# Designing a minibinder against a Listeria DUF1642 domain-containing protein

Target sequence: MSSTNIHVVRANGNVEIYAEVKNSFAGAMKVWNSLNAKYDFRDNLFTEFKKTFSSFNKGVYEDFENVVLGSTFDNVIVKKEDIQLLIAAYEKYIDEFDGSNLGLQIEIFRQIENEADAIGIAWCQTSVCDDLWDFGYDEEKDELIPYNIYKGDDHWFLFDNILTKEEQA

Starting binder: SELEKDADEFFEDISKKFSKSQIRSFFAQFINSVDNQESLEEFRIILKHMRKNHPDIYELVLSSLSDEAKEKYADIIREAE

Predicted starting complex, target first:
Amino acid sequence: MSSTNIHVVRANGNVEIYAEVKNSFAGAMKVWNSLNAKYDFRDNLFTEFKKTFSSFNKGVYEDFENVVLGSTFDNVIVKKEDIQLLIAAYEKYIDEFDGSNLGLQIEIFRQIENEADAIGIAWCQTSVCDDLWDFGYDEEKDELIPYNIYKGDDHWFLFDNILTKEEQA
Amino acid sequence: SELEKDADEFFEDISKKFSKSQIRSFFAQFINSVDNQESLEEFRIILKHMRKNHPDIYELVLSSLSDEAKEKYADIIREAE
């Protein structure tokens, strides 16, 4: 069973696992399936997911939908100063897509926002790809080396890169 | 096939417009959602076609797969090679 892992970005730049949610229930798969249904992208699996992905940040989705979809990408970070915007988007998504369990993620976002040492939130889906939030395994210490945002360049900041509908007009 | 033609157009488009990490995220979500014989056959066709015609994207996808995913889809991966 696949999971969406929610990571905290610490003040020293390390990205550490914080919590997980069931992917089809409260994670990335739930988000993509909801958008497929709303926008009538139904087709063979590849084609409908192509439409979902290709419509990101292209003026197709509402602003809150772009935020929530963008947060499902494995390499994205939301900065601590933007967590309230993230929560607002998730709340609107839950209202729009009746019965969504994305509220479990909102609870985690509030917990991370209250961490004195936290500077951001990151995501990764675990069942298909390796967690990208590490630099590999340290054989001497028998542990993973945490990805660090001051050393790596594989991440991007959601709210630095997402356009409002006004900006897309 | 129509699927293969649609995939070619998509792969050309995404290699120009999206980062490697964003492309990885698409394939994570697609593969994660394979849950029946029809979608499994789509995955088989797409992976074989990608290996042949878009080897840079193929290598990105294969290099990011977990050991669990590589074991689960070992037959499909071997067929693409």
């Amino acid at each position: 069973m696949s999971s969406t892992n929610i990571h905290v970005v610490r003040a020293n730049g390390n990205v550490e696992i914080y919590a997980e949610v069931k992917n089809s229930f409260a994670g990335a798969m739930k988000v993509w399936n909801s958008l497929n249904a709303k926008y009538d992208f139904r087709d063979n699996l590849f084609t409908e997911f192509k439409k979902t992905f290709s419509s990101f940040n292209k003026g197709v989705y509402e602003d809150f939908e772009n935020v929530v979809l963008g947060s499902t990408f494995d390499n994205v970070i939301v900065k601590k100063e933007d967590i309230q915007l993230l929560i607002a988007a998730y709340e609107k998504y839950i209202d729009e897509f009746d019965g969504s369990n994305l509220g479990l993620q909102i609870e985690i976002f509030r917990q991370i926002e209250n961490e004195a040492d936290a500077i951001g939130i990151a995501w990764c889906q675990t069942s298909v790809c390796d967690d990208l939030w590490d630099f590999g395994y340290d054989e001497e210490k028998d542990e993973l080396i945490p990805y660090n945002i001051y050393k790596g360049d594989d991440h991007w900041f959601l709210f630095d890169n997402i356009l409002t509908k006004e900006e897309q007009a | 096939s129509e699927l293969e033609k649609d995939a070619d157009e998509f792969f050309e488009d995404i290699s120009k417009k999206f980062s490697k990490s964003q492309i990885r995220s698409f394939f994570a979500q697609f593969i994660n959602s394979v849950d029946n014989q029809e979608s499994l056959e789509e995955f088989r066709i797409i992976l074989k076609h990608m290996r042949k015609n878009h080897p840079d994207i193929y290598e990105l996808v294969l290099s990011s797969l977990s050991d669990e995913a590589k074991e689960k889809y070992a037959d499909i991966i071997r067929e693409a090679e």

Every structure and every effect on binding described here is computed, not measured.

## N32Q + I46M

What do two substitutions of similar chemistry do? They are predicted to destabilize the complex severely. Binder Asn32, in helix 2, hydrogen-bonds to target Ser2 and Ser127, while Ile46, in helix 3, rests against target Phe46. The variant has no reliable placement, so its contacts cannot explain the loss.

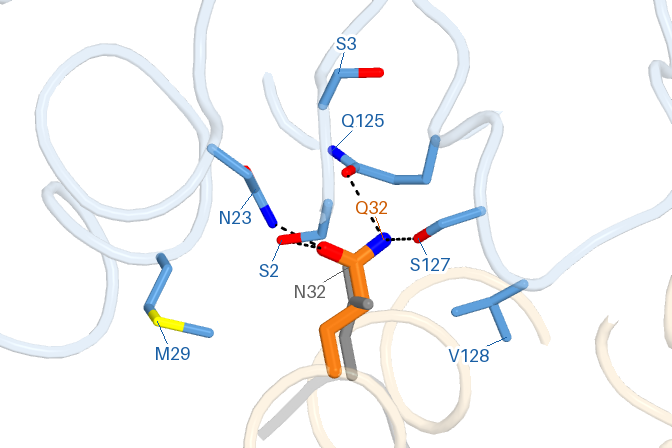
N32Q near target Ser2, Ser127 and Val128, with the old side chain gray, the new one orange and target residues blue. Dashes in these pictures mark polar contacts in a single prediction; the text follows the consensus of the predictions, so the two can differ.

## D6T + Q22S + S33Q + L65N

How do four polar replacements fare? The modelled interface deteriorates sharply. In binder helix 1, Thr6 loses aspartate's salt bridge to target Lys50 and hydrogen bond to Thr47. Binder Gln33 lacks serine's contact with target Phe49. Although binder Ser22 gains a hydrogen bond to target Asp74, the binder shifts and other hydrophobic contacts disappear.

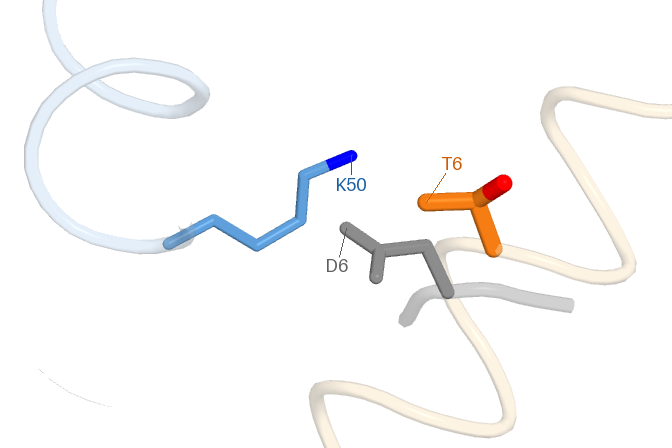
D6T beside target Lys50, with the old binder overlaid on the new pose.

## R24Y + S25L

What if two neighbors in helix 2 become more hydrophobic? A large destabilization is predicted. Binder Arg24 forms a salt bridge with target Asp74, and binder Ser25 hydrogen-bonds to that aspartate's backbone. Their replacements do neither, and the binder moves. This target loop appears to need polar partners.

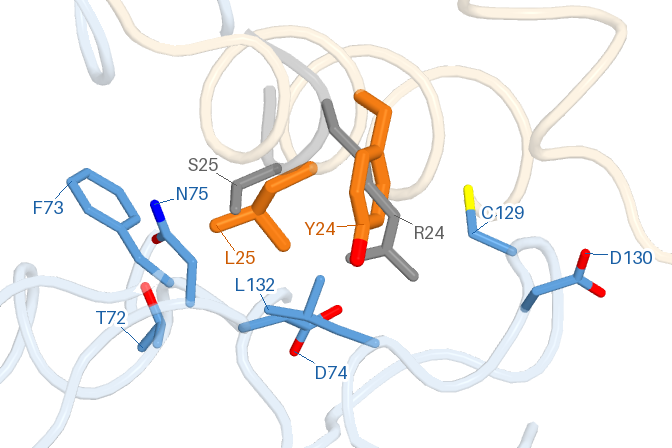
R24Y + S25L near target Phe73, Asp74 and Cys129.

## D6E + F18Y + A28K + I46V

What about three conservative substitutions and an added lysine? The modelled interface improves, making this the best design so far. Where alanine hardly reaches the target, binder Lys28 forms a salt bridge with target Asp74, hydrogen-bonds to the Gln125 backbone and lies against Cys129. Binder Glu6 preserves aspartate's polar contacts, while Tyr18 and Val46 still meet target Phe53 and Phe46, respectively. The lysine's reach and charge plausibly help, but its share is not isolated. All four substitutions carry forward.

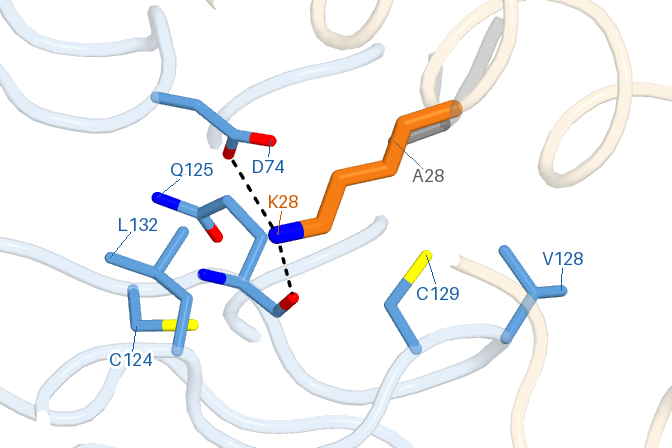
A28K among target Asp74, Gln125 and Cys129.

## E6L + F10V + N32Q + S64V

How does this set, mostly aliphatic replacements, compare? It is predicted to destabilize the complex greatly. Binder Leu6 still touches target Lys50 but cannot pair with its charge. One turn along, binder Val10 lacks phenylalanine's contact with target Phe53. Binder Gln32 retains the hydrogen bond to target Ser127, and position 64 remains peripheral, so helix 1 seems the likelier source of trouble.

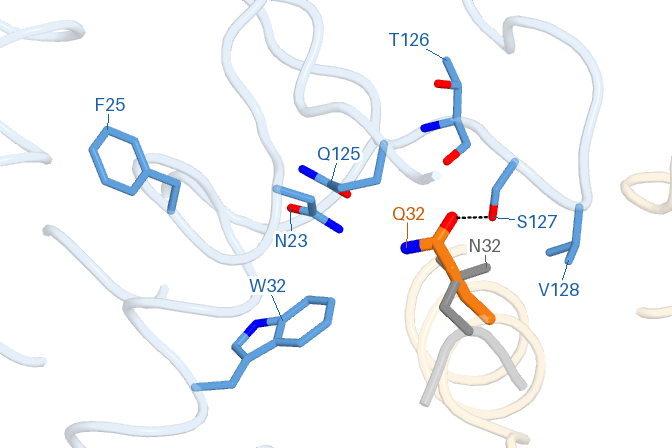
N32Q near target Ser127 and Val128.

## F26M + E42V

What happens with methionine in helix 2 and valine in helix 3? The modelled interface deteriorates badly. Binder Phe26 sits among target Phe46, Phe49, Lys50 and Phe53; methionine reaches only Phe53, suggesting that a broad ring fills this surface better. Binder Val42 also loses glutamate's hydrogen bonds to the backbone of target Leu45 and Phe46.

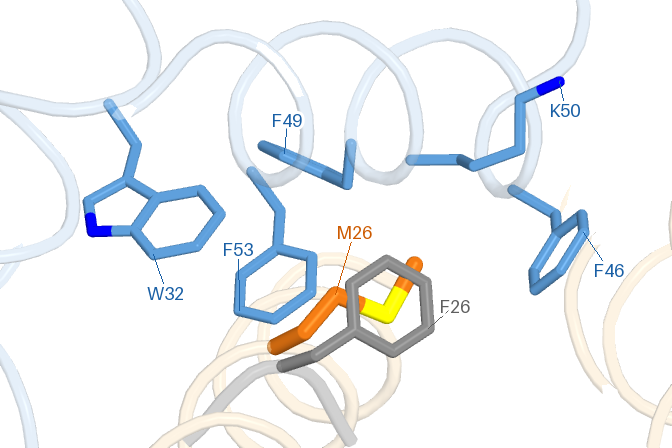
F26M among target Trp32, Phe46, Phe49, Lys50 and Phe53.

## Y18I + K28N + V46L + L65F

And three hydrophobic exchanges with an asparagine? The design is predicted to destabilize the complex. Binder positions 18, 46 and 65 keep their partners, target Phe53, Phe46 and Val128. Binder Asn28 retains the hydrogen bond to the target Gln125 backbone but loses the Asp74 salt bridge, which hints that lysine's charge matters.

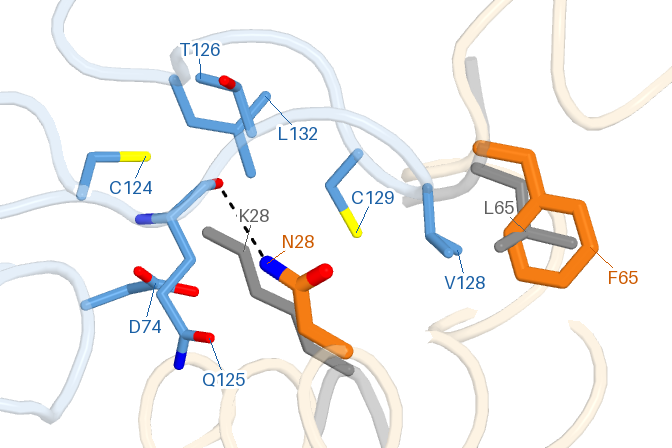
K28N + L65F near target Asp74, Gln125 and Val128.

## E6P + S25L + Q29N + L65D

How does the binder respond to changes across two helices and a loop? The modelled interface deteriorates drastically, with no dependable pose to inspect. Proline may disturb binder helix 1, and leucine lacks the hydroxyl of binder Ser25. Binder Gln29, which lies against target Trp32 and Phe49, is shortened, while Asp65 brings charge to a position facing target Val128. Any could contribute.

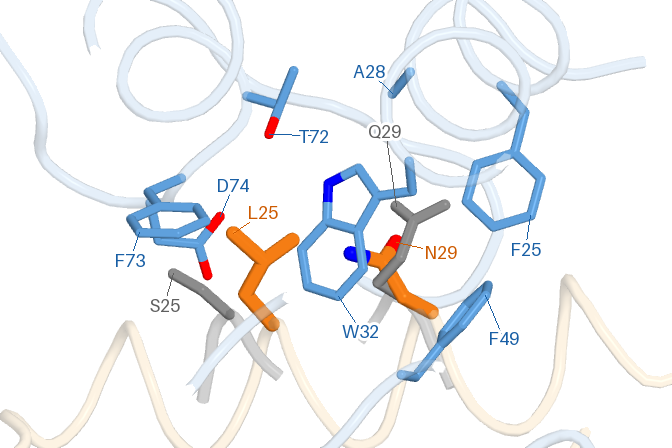
Q29N + S25L overlaid on the earlier pose, near target Trp32, Phe49 and Asp74.

## Q29D + N32A

What comes of shortening two amide side chains in helix 2? The prediction is a much less stable complex. Binder Asp29 still meets target Trp32 and Phe49, but a carboxylate probably suits those rings poorly. Binder Ala32 cannot make asparagine's hydrogen bond to target Ser127, and binder Phe10 and Tyr18 lose touch with target Phe53.

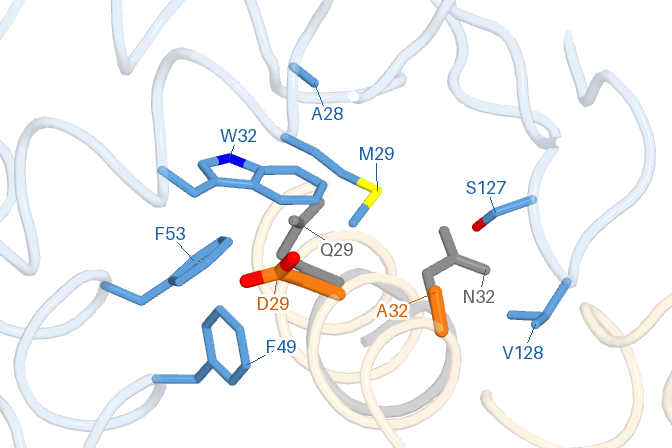
Q29D + N32A near target Trp32, Phe49 and Ser127.

## F10Y + E42Q

What do an added hydroxyl and a neutralized acid change? The modelled interface deteriorates greatly. Binder Tyr10, like valine earlier, misses target Phe53. Binder Gln42 keeps only one of glutamate's backbone hydrogen bonds, that to target Leu45. A carboxylate, which accepts through both oxygens, may better suit this end of the target helix.

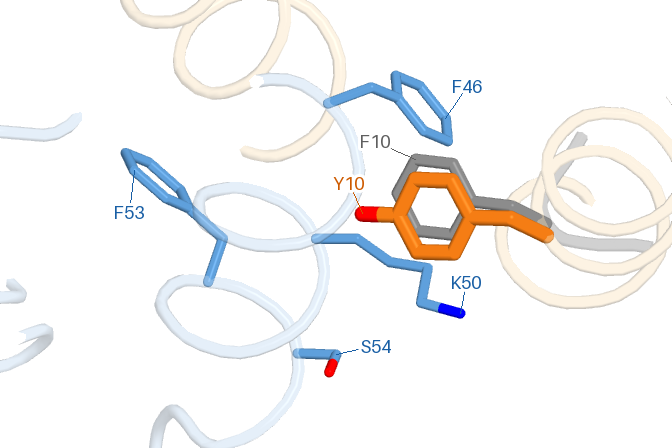
F10Y beside target Phe46, Lys50 and Phe53.

## F10Y + Y18G

What if the same tyrosine accompanies a glycine in the following loop? This is predicted to destabilize the complex strongly. Binder Tyr10 again misses target Phe53, and binder Gly18 has no side chain to cover it. Binder Glu9 gains a salt bridge to target Lys50, apparently too little to compensate.

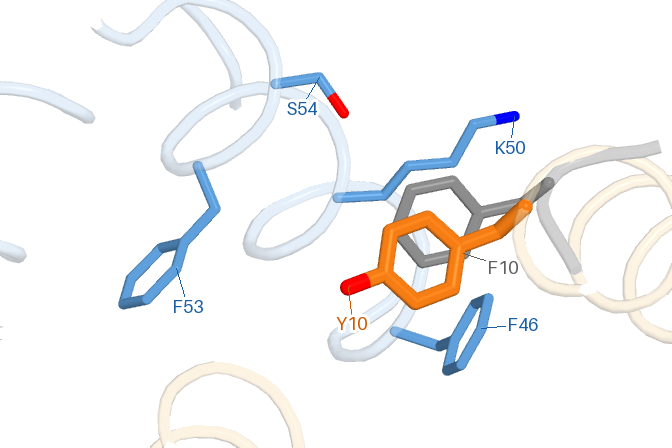
F10Y near target Phe46, Lys50, Phe53 and Ser54.

## F26L + E42K

How do leucine and a charge reversal fare? The modelled interface deteriorates severely, and the binder finds no convincing pose. Binder position 26 loses its ring again, while Lys42 cannot accept the target's backbone hydrogen bonds as glutamate does. Either could be responsible.

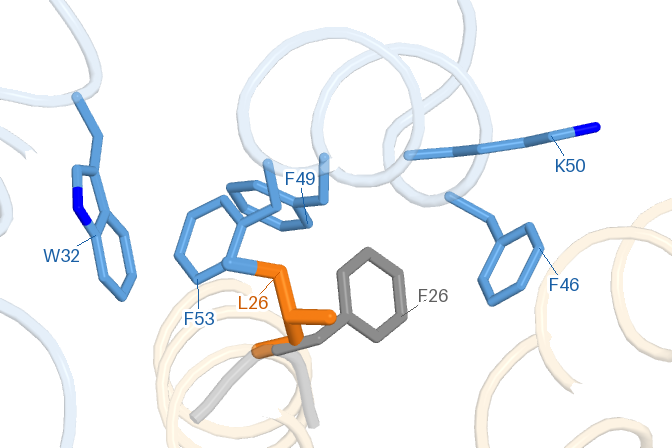
F26L with target Trp32, Phe46, Phe49 and Phe53.

## L3V + Q29K

What about a shorter side chain in helix 1 and a longer one in helix 2? Substantial destabilization is predicted. Binder Val3 loses leucine's contact with target Phe46. Binder Lys29 actually gains hydrogen bonds to target Gln125 and the Thr72 backbone, so new contacts alone are a poor guide. Burying its charge beside target Trp32 and Phe49 may be costly, as suspected for aspartate.

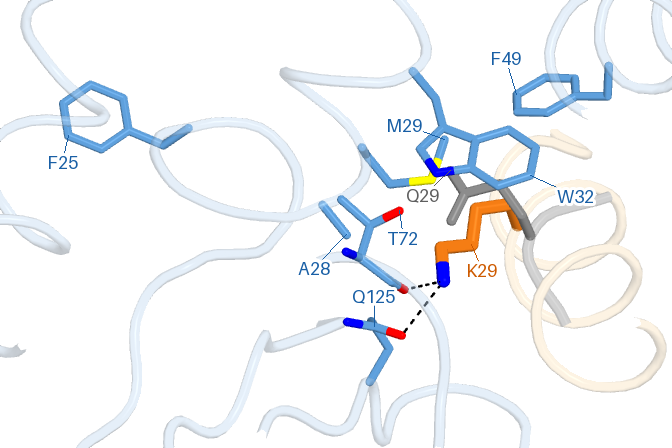
Q29K among target Trp32, Phe49, Thr72 and Gln125.

## K17N + S33A

What follows from removing a charge and a hydroxyl? The pair is predicted to stabilize the complex, and both substitutions join the best design so far. Binder Ala33 keeps serine's contacts with target Leu45 and Phe49 and adds Met29. A small nonpolar side chain plausibly suits this hydrophobic patch better than serine or the earlier glutamine. Binder position 17 has no lasting target contact before or after, though an indirect contribution remains possible.

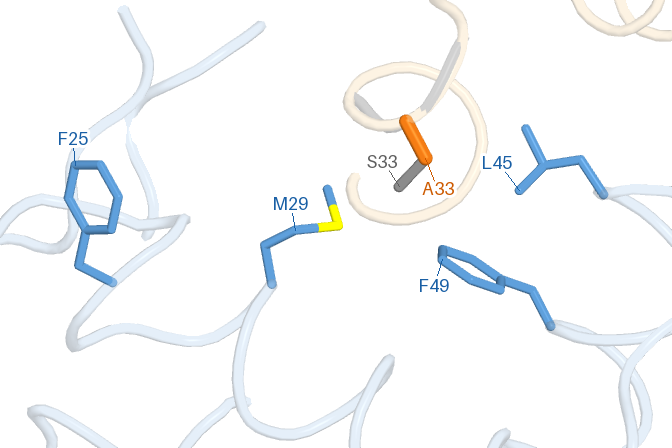
S33A beside target Met29, Leu45 and Phe49.

## A7V + L65M

How do two hydrophobic swaps compare? The modelled interface deteriorates. Binder Val7 still meets target Phe46, but neighboring Glu6 loses its hydrogen bond to target Thr47, perhaps because valine's bulk displaces helix 1. In the binder loop, Met65 only grazes target Val128, which leucine rests against.

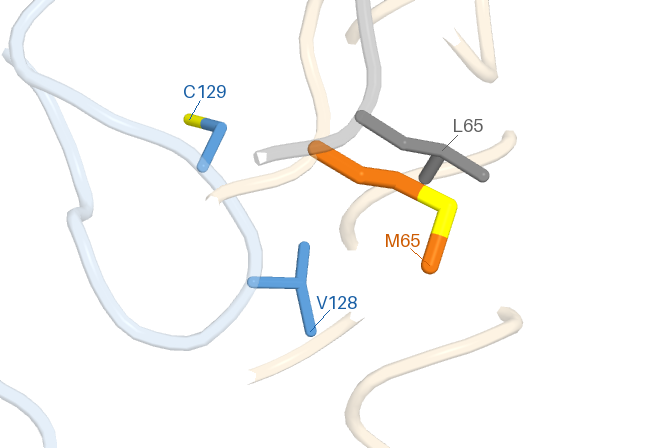
L65M near target Val128 and Cys129.

## What this target wants from a binder

The best design overall carries D6E + K17N + F18Y + A28K + S33A + I46V and is predicted to form a much more stable complex than the starting binder.

Final binder: SELEKEADEFFEDISKNYSKSQIRSFFKQFINAVDNQESLEEFRIVLKHMRKNHPDIYELVLSSLSDEAKEKYADIIREAE

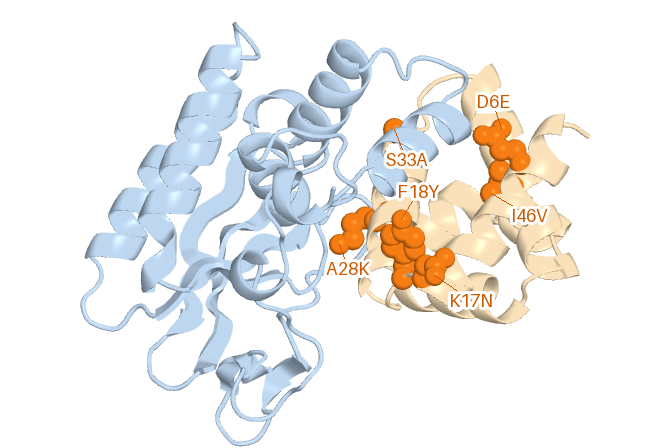
The final complex, with the target pale blue, the binder pale orange and substituted side chains as orange spheres.

The predictions favor hydrophobic cover for target Leu45, Phe46, Phe49 and Phe53. Binder Phe10 and Phe26 supply much of it, supported by Leu3, Tyr18, Phe30 and Val46, with small alanines at 7 and 33 and neutral Gln29 against target Trp32. Binder Ile31, Leu65 and Ala69 cover a second patch at target Val128.

Around these patches, the models favor matched polar groups: binder Glu6 for target Lys50 and Thr47, binder Arg24, Ser25 and Lys28 for target Asp74, and binder Asn32 for target Ser127. Binder Glu42 engages the target backbone at Leu45 and Phe46.

The predictions discourage replacing binder Phe10 or Phe26, placing a charge at 29, or removing the charges at 6, 24, 28 and 42. Because the substitutions come in groups, these preferences for individual positions remain inferences.